User: The target is flavin reductase from Limosilactobacillus, or possibly one domain of it, and the binder is a nanobody.

Target sequence: MKEGLTVRMLIINGSPLKDGAVRAITNRFSAGAQEAGHEVIQFNAGSDPLPMLHVDHEQNFQLTNQRLSELKEQMIKADTIVFTTPLYFFGMSAQMKTVIDYMQFWTKELRKEKTAVLIAVAETDNFDNIKSEFKEIFDDLGWRFGGQVLAGKVTGPDHLRFYPEVAYELGKSL

Starting nanobody: QVQLQESGGGLVQAGGSLRLSCAASGNITVRLVLGWYRQAPGKEREFVAAIARSGRTDYADSVKGRFTISRDNAKNTVYLQMNSLKPEDTAVYYCASITSDYWGQGTQVTVSS

Backbone model:
Amino acid sequence: MKEGLTVRMLIINGSPLKDGAVRAITNRFSAGAQEAGHEVIQFNAGSDPLPMLHVDHEQNFQLTNQRLSELKEQMIKADTIVFTTPLYFFGMSAQMKTVIDYMQFWTKELRKEKTAVLIAVAETDNFDNIKSEFKEIFDDLGWRFGGQVLAGKVTGPDHLRFYPEVAYELGKSL
Amino acid sequence: QVQLQESGGGLVQAGGSLRLSCAASGNITVRLVLGWYRQAPGKEREFVAAIARSGRTDYADSVKGRFTISRDNAKNTVYLQMNSLKPEDTAVYYCASITSDYWGQGTQVTVSS
Repeated sequence: MKEGLTVRMLIINGSPLKDGAVRAITNRFSAGAQEAGHEVIQFNAGSDPLPMLHVDHEQNFQLTNQRLSELKEQMIKADTIVFTTPLYFFGMSAQMKTVIDYMQFWTKELRKEKTAVLIAVAETDNFDNIKSEFKEIFDDLGWRFGGQVLAGKVTGPDHLRFYPEVAYELGKSL
Repeated sequence: QVQLQESGGGLVQAGGSLRLSCAASGNITVRLVLGWYRQAPGKEREFVAAIARSGRTDYADSVKGRFTISRDNAKNTVYLQMNSLKPEDTAVYYCASITSDYWGQGTQVTVSS
């Protein structure tokens, strides 16, 4: 019974492309999750990027920003957090890494019971580094691994293979 | 407890056939999308075929028309029928839960010329 309960899901999209393969696959995940009755909120970190982590002239980290406050609140409230990103040189996008950088300042609030999902899209089938990096992040935060979509040999939104179905089925099963 | 157990590997002459089986246990997410990967000596592990619980399939270009993936949901078993085998199909074949990143121990397939 607990596995079928409605949860709050936050999807953090790190793709710089508004209409690319990452967004297409992510939208199918969202459709599956919504069909299962889950509340789904998306945060666009990719095509509407946050400022990179930086300091002011007095060497204070700039952590006060309306969108950052919203992201922090959404992450704290979510039962499930979905990280979706293209691979550039075998790693997450800079836009997703910006989110990860800010999360380091929120670890006290984020070390709570949550489920985490990874959606990654690449032109190759090599996902070893991205899987390892996110596993370390999830383990450090105490988050349960809820599944993944590792969409390899995807060259654009016109060649998605069966990964939209994989994403839909995963979203619906959570 | 997740377990993926491959069977059916062996030695076969070029042009021959083998049928691999993978018995899967675990929750619905583990069994949602199952597939086969292979790794030849000195090469990167590569995707071979996958099948969703719905029956939808995907194949690597190198095996299309020669390999067929199927599943029996009642037995939680996935099959890979490999026909027209070539020496370049020689590899350790791994069953995997694609959505959960669980892997079997692998079964050796050797295709002699």

What is the site like?

Reply: It spans a target helix carrying Glu165, Val166, Glu169, Leu170 and Ser173, a strand with Gln148 and Leu150, and nearby Lys131, Phe145, Arg161 and Phe162. No experiments are involved: all structures and binding effects here are computed predictions. Nanobody numbering is sequential along the chain.

User: With the starting nanobody as the parent sequence, what does Val33Lys in CDR1 do?

Reply: Computed binding goes down sharply. Val33 rests against the target's Phe162 and Val166, whereas the lysine variant has no reliable pose. That greasy patch probably accommodates a long, charged side chain poorly.

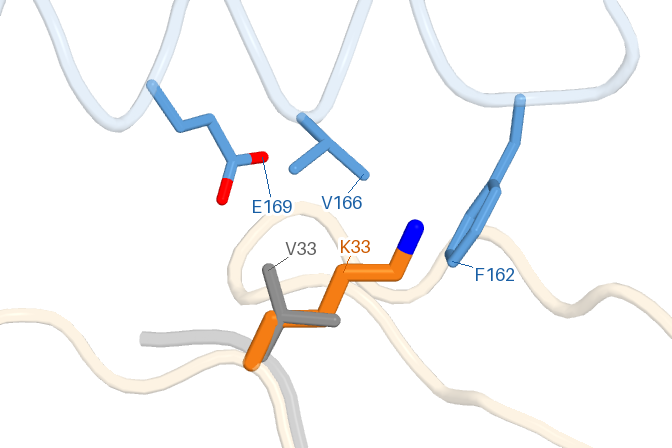
Val33Lys laid onto the parent's pose near Phe162, Val166 and Glu169, with the old side chain gray, the new one orange and target residues blue. Only one of the repeated predictions is pictured each time, with dashes for its possible hydrogen bonds; the text counts only contacts that most of the models share.

User: And Thr99His in CDR3?

Reply: Predicted binding goes far down. Thr99 forms a backbone-to-backbone hydrogen bond with the target's Gln148, but with histidine no dependable pose emerges. The ring may be too bulky or polar here.

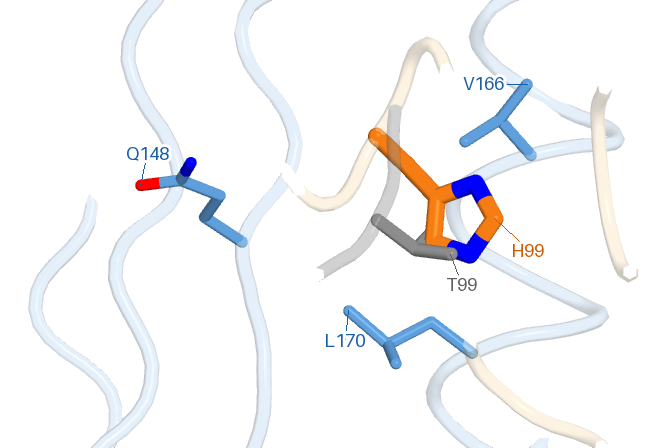
Thr99His with the target's Gln148, Val166 and Leu170.

User: What about Ile98Ser?

Reply: Computed binding drops steeply. Ile98 hydrogen-bonds to the target's Gln148 through its backbone, and the serine variant cannot be placed with confidence. Serine has the same backbone, so isoleucine's hydrophobic bulk or preference for an extended shape may matter.

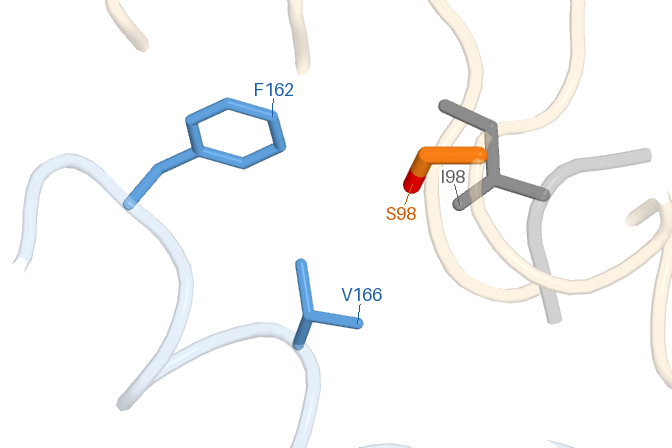
Ile98Ser with the target's Phe162 and Val166.

User: How does Thr99Val fare?

Reply: Computed binding goes up, and this becomes the parent sequence. Valine keeps the backbone bond to Gln148 and adds contact with the target's Leu170. It resembles threonine with a methyl replacing the hydroxyl, which likely suits that nonpolar neighbor. Elsewhere some packing shifts, and the nanobody's Thr29 and Asp58 gain bonds to Ser173 and Lys153, respectively.

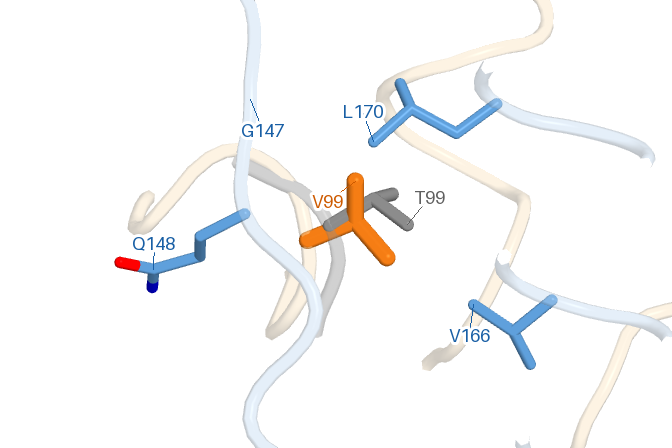
Thr99Val with the target's Gly147, Gln148, Val166 and Leu170.

User: What happens with Arg56Ile/Ile98Ala/Val99Asp?

Reply: Modelled binding goes down heavily. In the parent, Arg56 lies against the target's Phe162, while Ile98 and Val99 hold Gln148; the variant has no trustworthy pose. A charge beside Leu170 is a plausible cost, but the swaps cannot be judged separately.

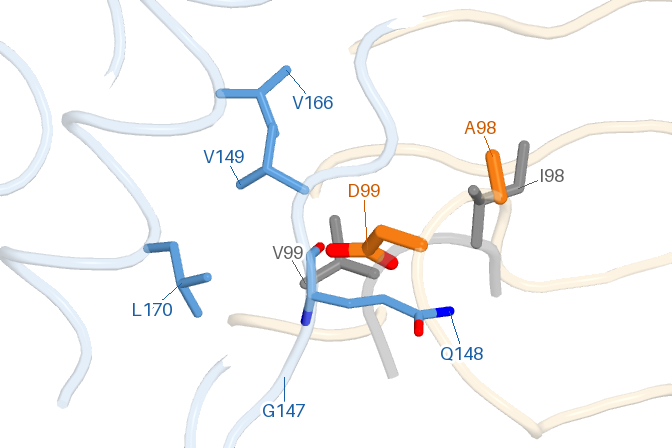
Val99Asp and Ile98Ala laid onto the parent's pose near the target's Gln148, Val166 and Leu170.

User: And Val99Asn?

Reply: There is a large fall in computed binding. Valine's contacts with Gln148 and Leu170 give way to an uncertain pose. Asparagine is more polar and lacks the branch next to the backbone that valine and threonine share, and either difference could matter.

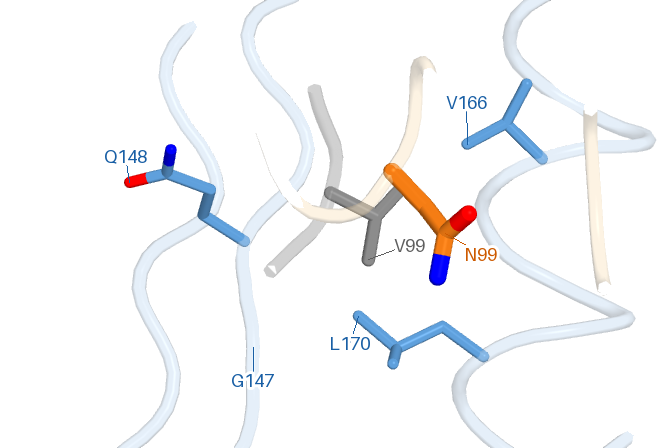
Val99Asn with the target's Gly147, Gln148, Val166 and Leu170.

User: What does Arg53Lys do in CDR2?

Reply: Computed binding holds about level, so the parent stays. Both residues form a salt bridge with the target's Glu169, suggesting that either long, positive side chain serves.

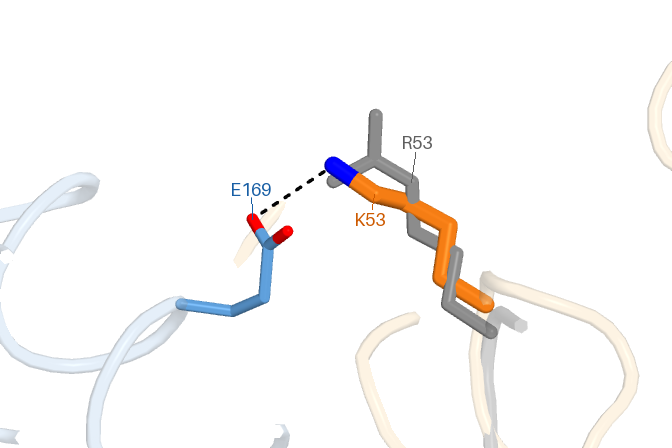
Arg53Lys with the target's Glu169.

User: How about Thr57Ser/Val99Ile/Ser100Asp?

Reply: Predicted binding goes down a long way. Position 57 still only grazes the target's Phe162, and Asp100 brushes Phe145 and now Gly147. Ile99 keeps valine's contacts and adds Val166, but the nanobody's Leu32 loses Glu169 and Leu170, and Thr29 loses Ser173. Loosening CDR1 may be the cost, though no single swap can be blamed.

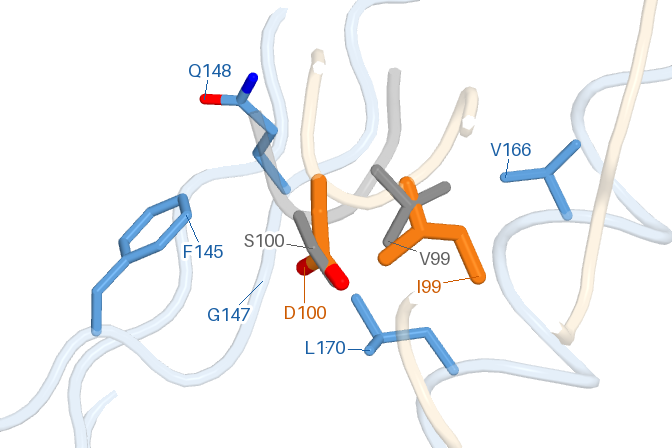
Val99Ile and Ser100Asp with the target's Phe145, Gly147, Gln148, Val166 and Leu170.

User: And Ser100Tyr?

Reply: Computed binding sinks markedly. Serine just skims the target's Phe145, whereas tyrosine presses against Gly147. Leu32 trades Glu169 for Ser173, and Thr29 loses its hydrogen bond, so the large ring may nudge CDR1 out of position.

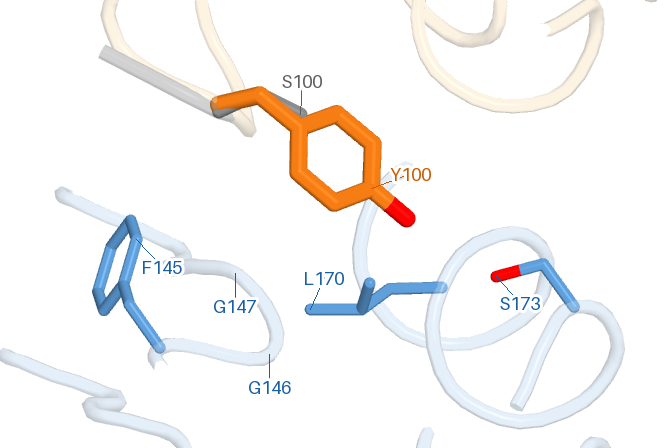
Ser100Tyr with the target's Phe145, Gly146, Gly147, Leu170 and Ser173.

User: What comes of Leu32Ile in CDR1?

Reply: Predicted binding goes up, making this the parent sequence. Isoleucine retains leucine's contacts with the target's Glu169 and Leu170 and also reaches Val166, so its branching seems to fit the helix better. The nanobody's Ser54 gains a backbone hydrogen bond to Glu165, while Asp58 loses its bridge to Lys153.

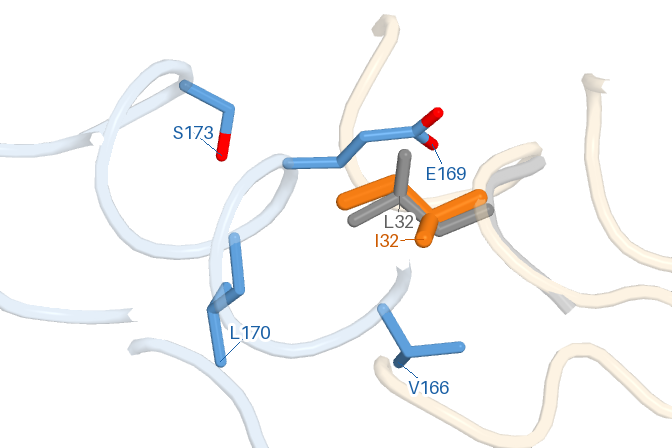
Leu32Ile with the target's Val166, Glu169, Leu170 and Ser173.

User: And Arg56Asn?

Reply: Computed binding is essentially unchanged, and the swap is not kept. Both residues lie against the target's Phe162. Arginine hydrogen-bonds to the backbone of Arg161 and asparagine to Glu165, apparently an even trade.

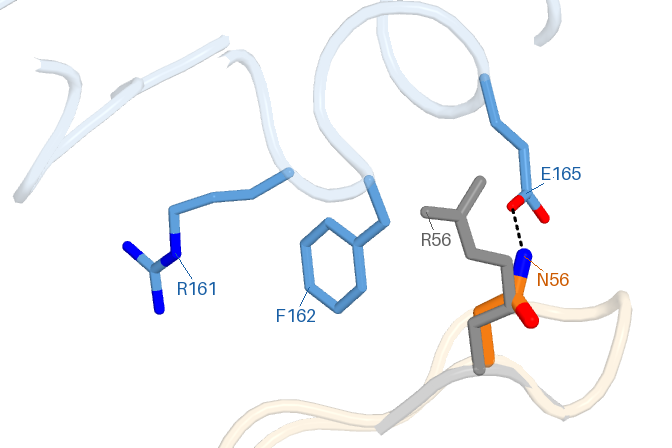
Arg56Asn with the target's Arg161, Phe162 and Glu165.

User: What about Ile98His?

Reply: Modelled binding goes down. Histidine preserves the backbone bond to Gln148, and it also touches the target's Leu150 and hydrogen-bonds to its backbone. These contacts do not explain the loss, though burying a polar ring might cost more than it returns.

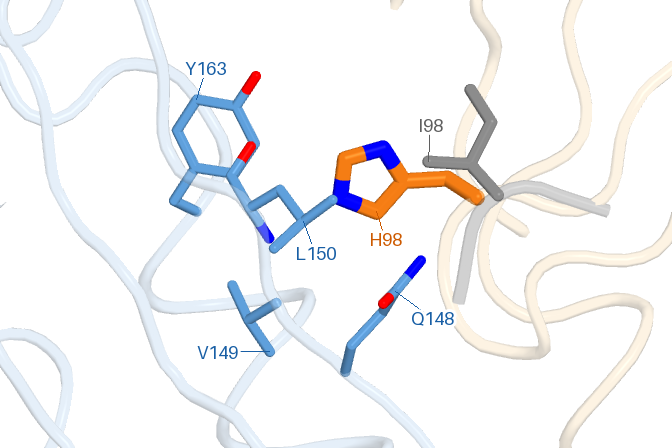
Ile98His with the target's Gln148, Val149, Leu150 and Tyr163.

User: How does Arg53Tyr/Asp58Trp/Asp101Asn fare?

Reply: Computed binding declines. The swaps remove salt bridges to the target's Glu169, Arg161 and Lys131, respectively. Trp58 lies against Phe162 and Glu165, the pose shifts, and the nanobody's Glu44 pairs with Lys153. The new contacts seem not to repay the losses, but each swap's share is unknown.

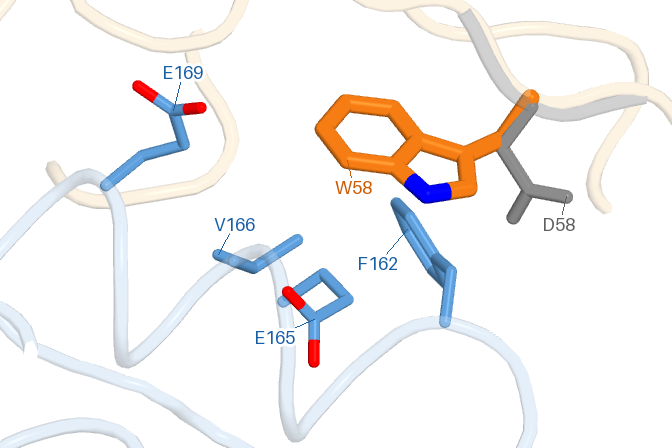
Asp58Trp, with the parent laid onto the new pose, near the target's Phe162, Glu165, Val166 and Glu169.

User: And Ala52Leu in CDR2?

Reply: Predicted binding hardly moves, so the parent stands. Alanine scarcely reaches the target's Phe162 and Glu165, while leucine settles against both and Val166. However, Ile32 loses Val166 and Ser54 loses its backbone bond to Glu165, which may cancel the gain.

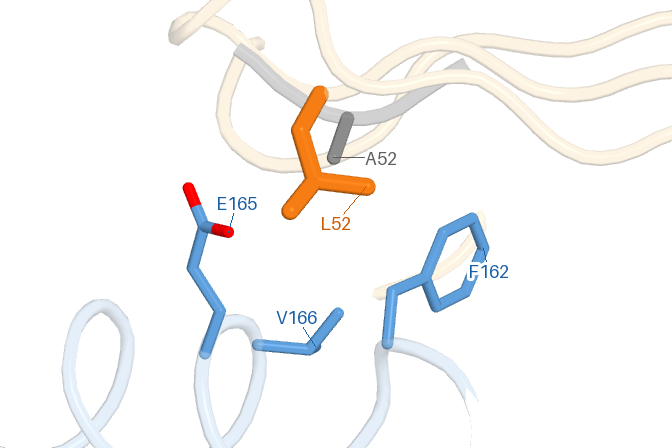
Ala52Leu with the target's Phe162, Glu165 and Val166.

User: What does Arg53Tyr do alone?

Reply: Computed binding goes down substantially. The salt bridge to Glu169 disappears, and tyrosine finds no lasting partner. Ile32 also loses Val166, and Val99 loses Leu170. Since lysine is tolerated, the positive charge probably matters; the shifted pose may soften its loss in the combined variant.

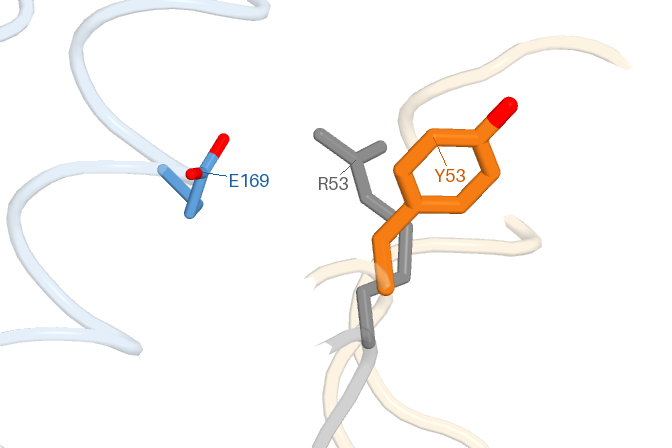
Arg53Tyr with the target's Glu169.

User: What about Ile28Pro/Arg31Phe/Ala52Leu?

Reply: Computed binding goes up, and the variant becomes the parent sequence. Leu52 again meets the target's Phe162, Glu165 and Val166. Ser54 again loses its backbone bond, but this time Ile32 keeps Val166. Neither Pro28 nor Phe31 touches the target steadily, and the residues they replace do so faintly or not at all, so direct contacts leave the gain unexplained. As Ala52Leu alone is neutral, the CDR1 swaps may help by shaping their loop, perhaps in concert with leucine.

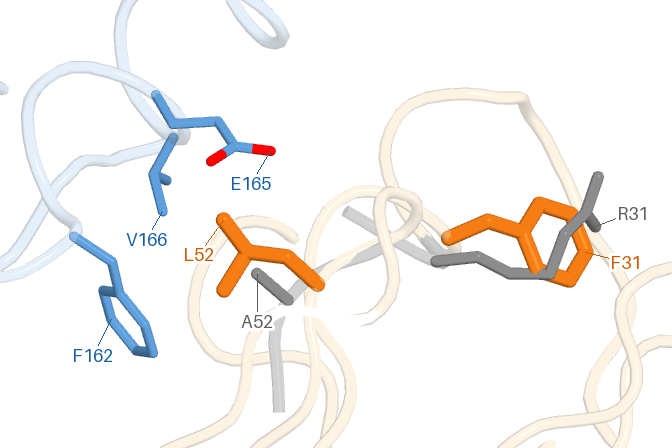
Ala52Leu and Arg31Phe with the target's Phe162, Glu165 and Val166.

User: And Asp101Leu in CDR3?

Reply: Predicted binding goes down. Leucine keeps aspartate's contact with the target's Phe145 but cannot form the salt bridge to Lys131, and Ile98 loses its backbone bond to Gln148. The charge pair may help hold CDR3 against the strand.

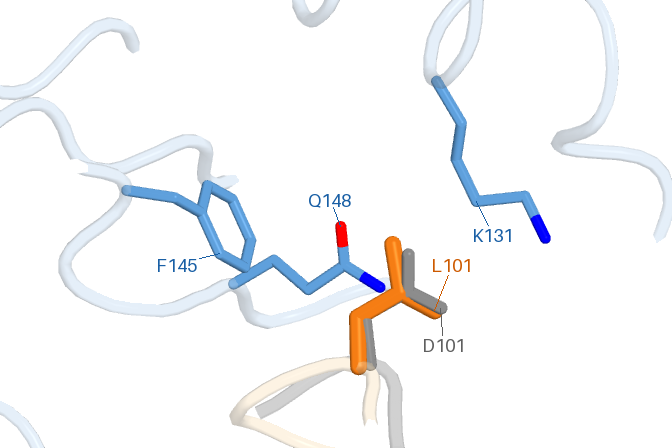
Asp101Leu with the target's Lys131, Phe145 and Gln148.

User: Which design comes out best overall?

Reply: The one carrying Ile28Pro/Arg31Phe/Leu32Ile/Ala52Leu/Thr99Val. Its computed binding is far above the starting nanobody's, and its interface is confidently predicted.

Final nanobody: QVQLQESGGGLVQAGGSLRLSCAASGNPTVFIVLGWYRQAPGKEREFVAAILRSGRTDYADSVKGRFTISRDNAKNTVYLQMNSLKPEDTAVYYCASIVSDYWGQGTQVTVSS

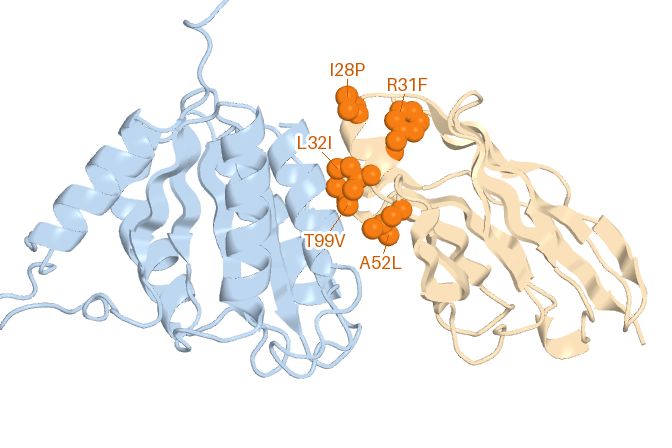
The whole final complex, with the target pale blue, the nanobody pale orange and side chains that differ from the start as orange spheres.

User: What does this target want from a binder?

Reply: The predictions favor branched, nonpolar side chains at the center: the nanobody's Ile32, Val33 and Val99 against the target's Val166 and Leu170, with Ile98 beside Leu150. The backbones of Ile98 and Val99 hold Gln148. Leu52 covers Phe162 and Val166, though it is favored only alongside Pro28 and Phe31.

Around that center they favor complementary charges: arginine or lysine at nanobody position 53 for Glu169, and aspartate at 101 for Lys131. Asp58 pairs with Arg161, although no variant isolates its value, and position 56 accepts arginine or asparagine.

They disfavor lysine at 33, serine or histidine at 98, histidine or asparagine at 99, tyrosine at 100, and trading the salt bridges at 53 or 101 for uncharged bulk. Extra contacts alone do not ensure better predicted binding, especially when CDR1 loses some of its hold on the helix.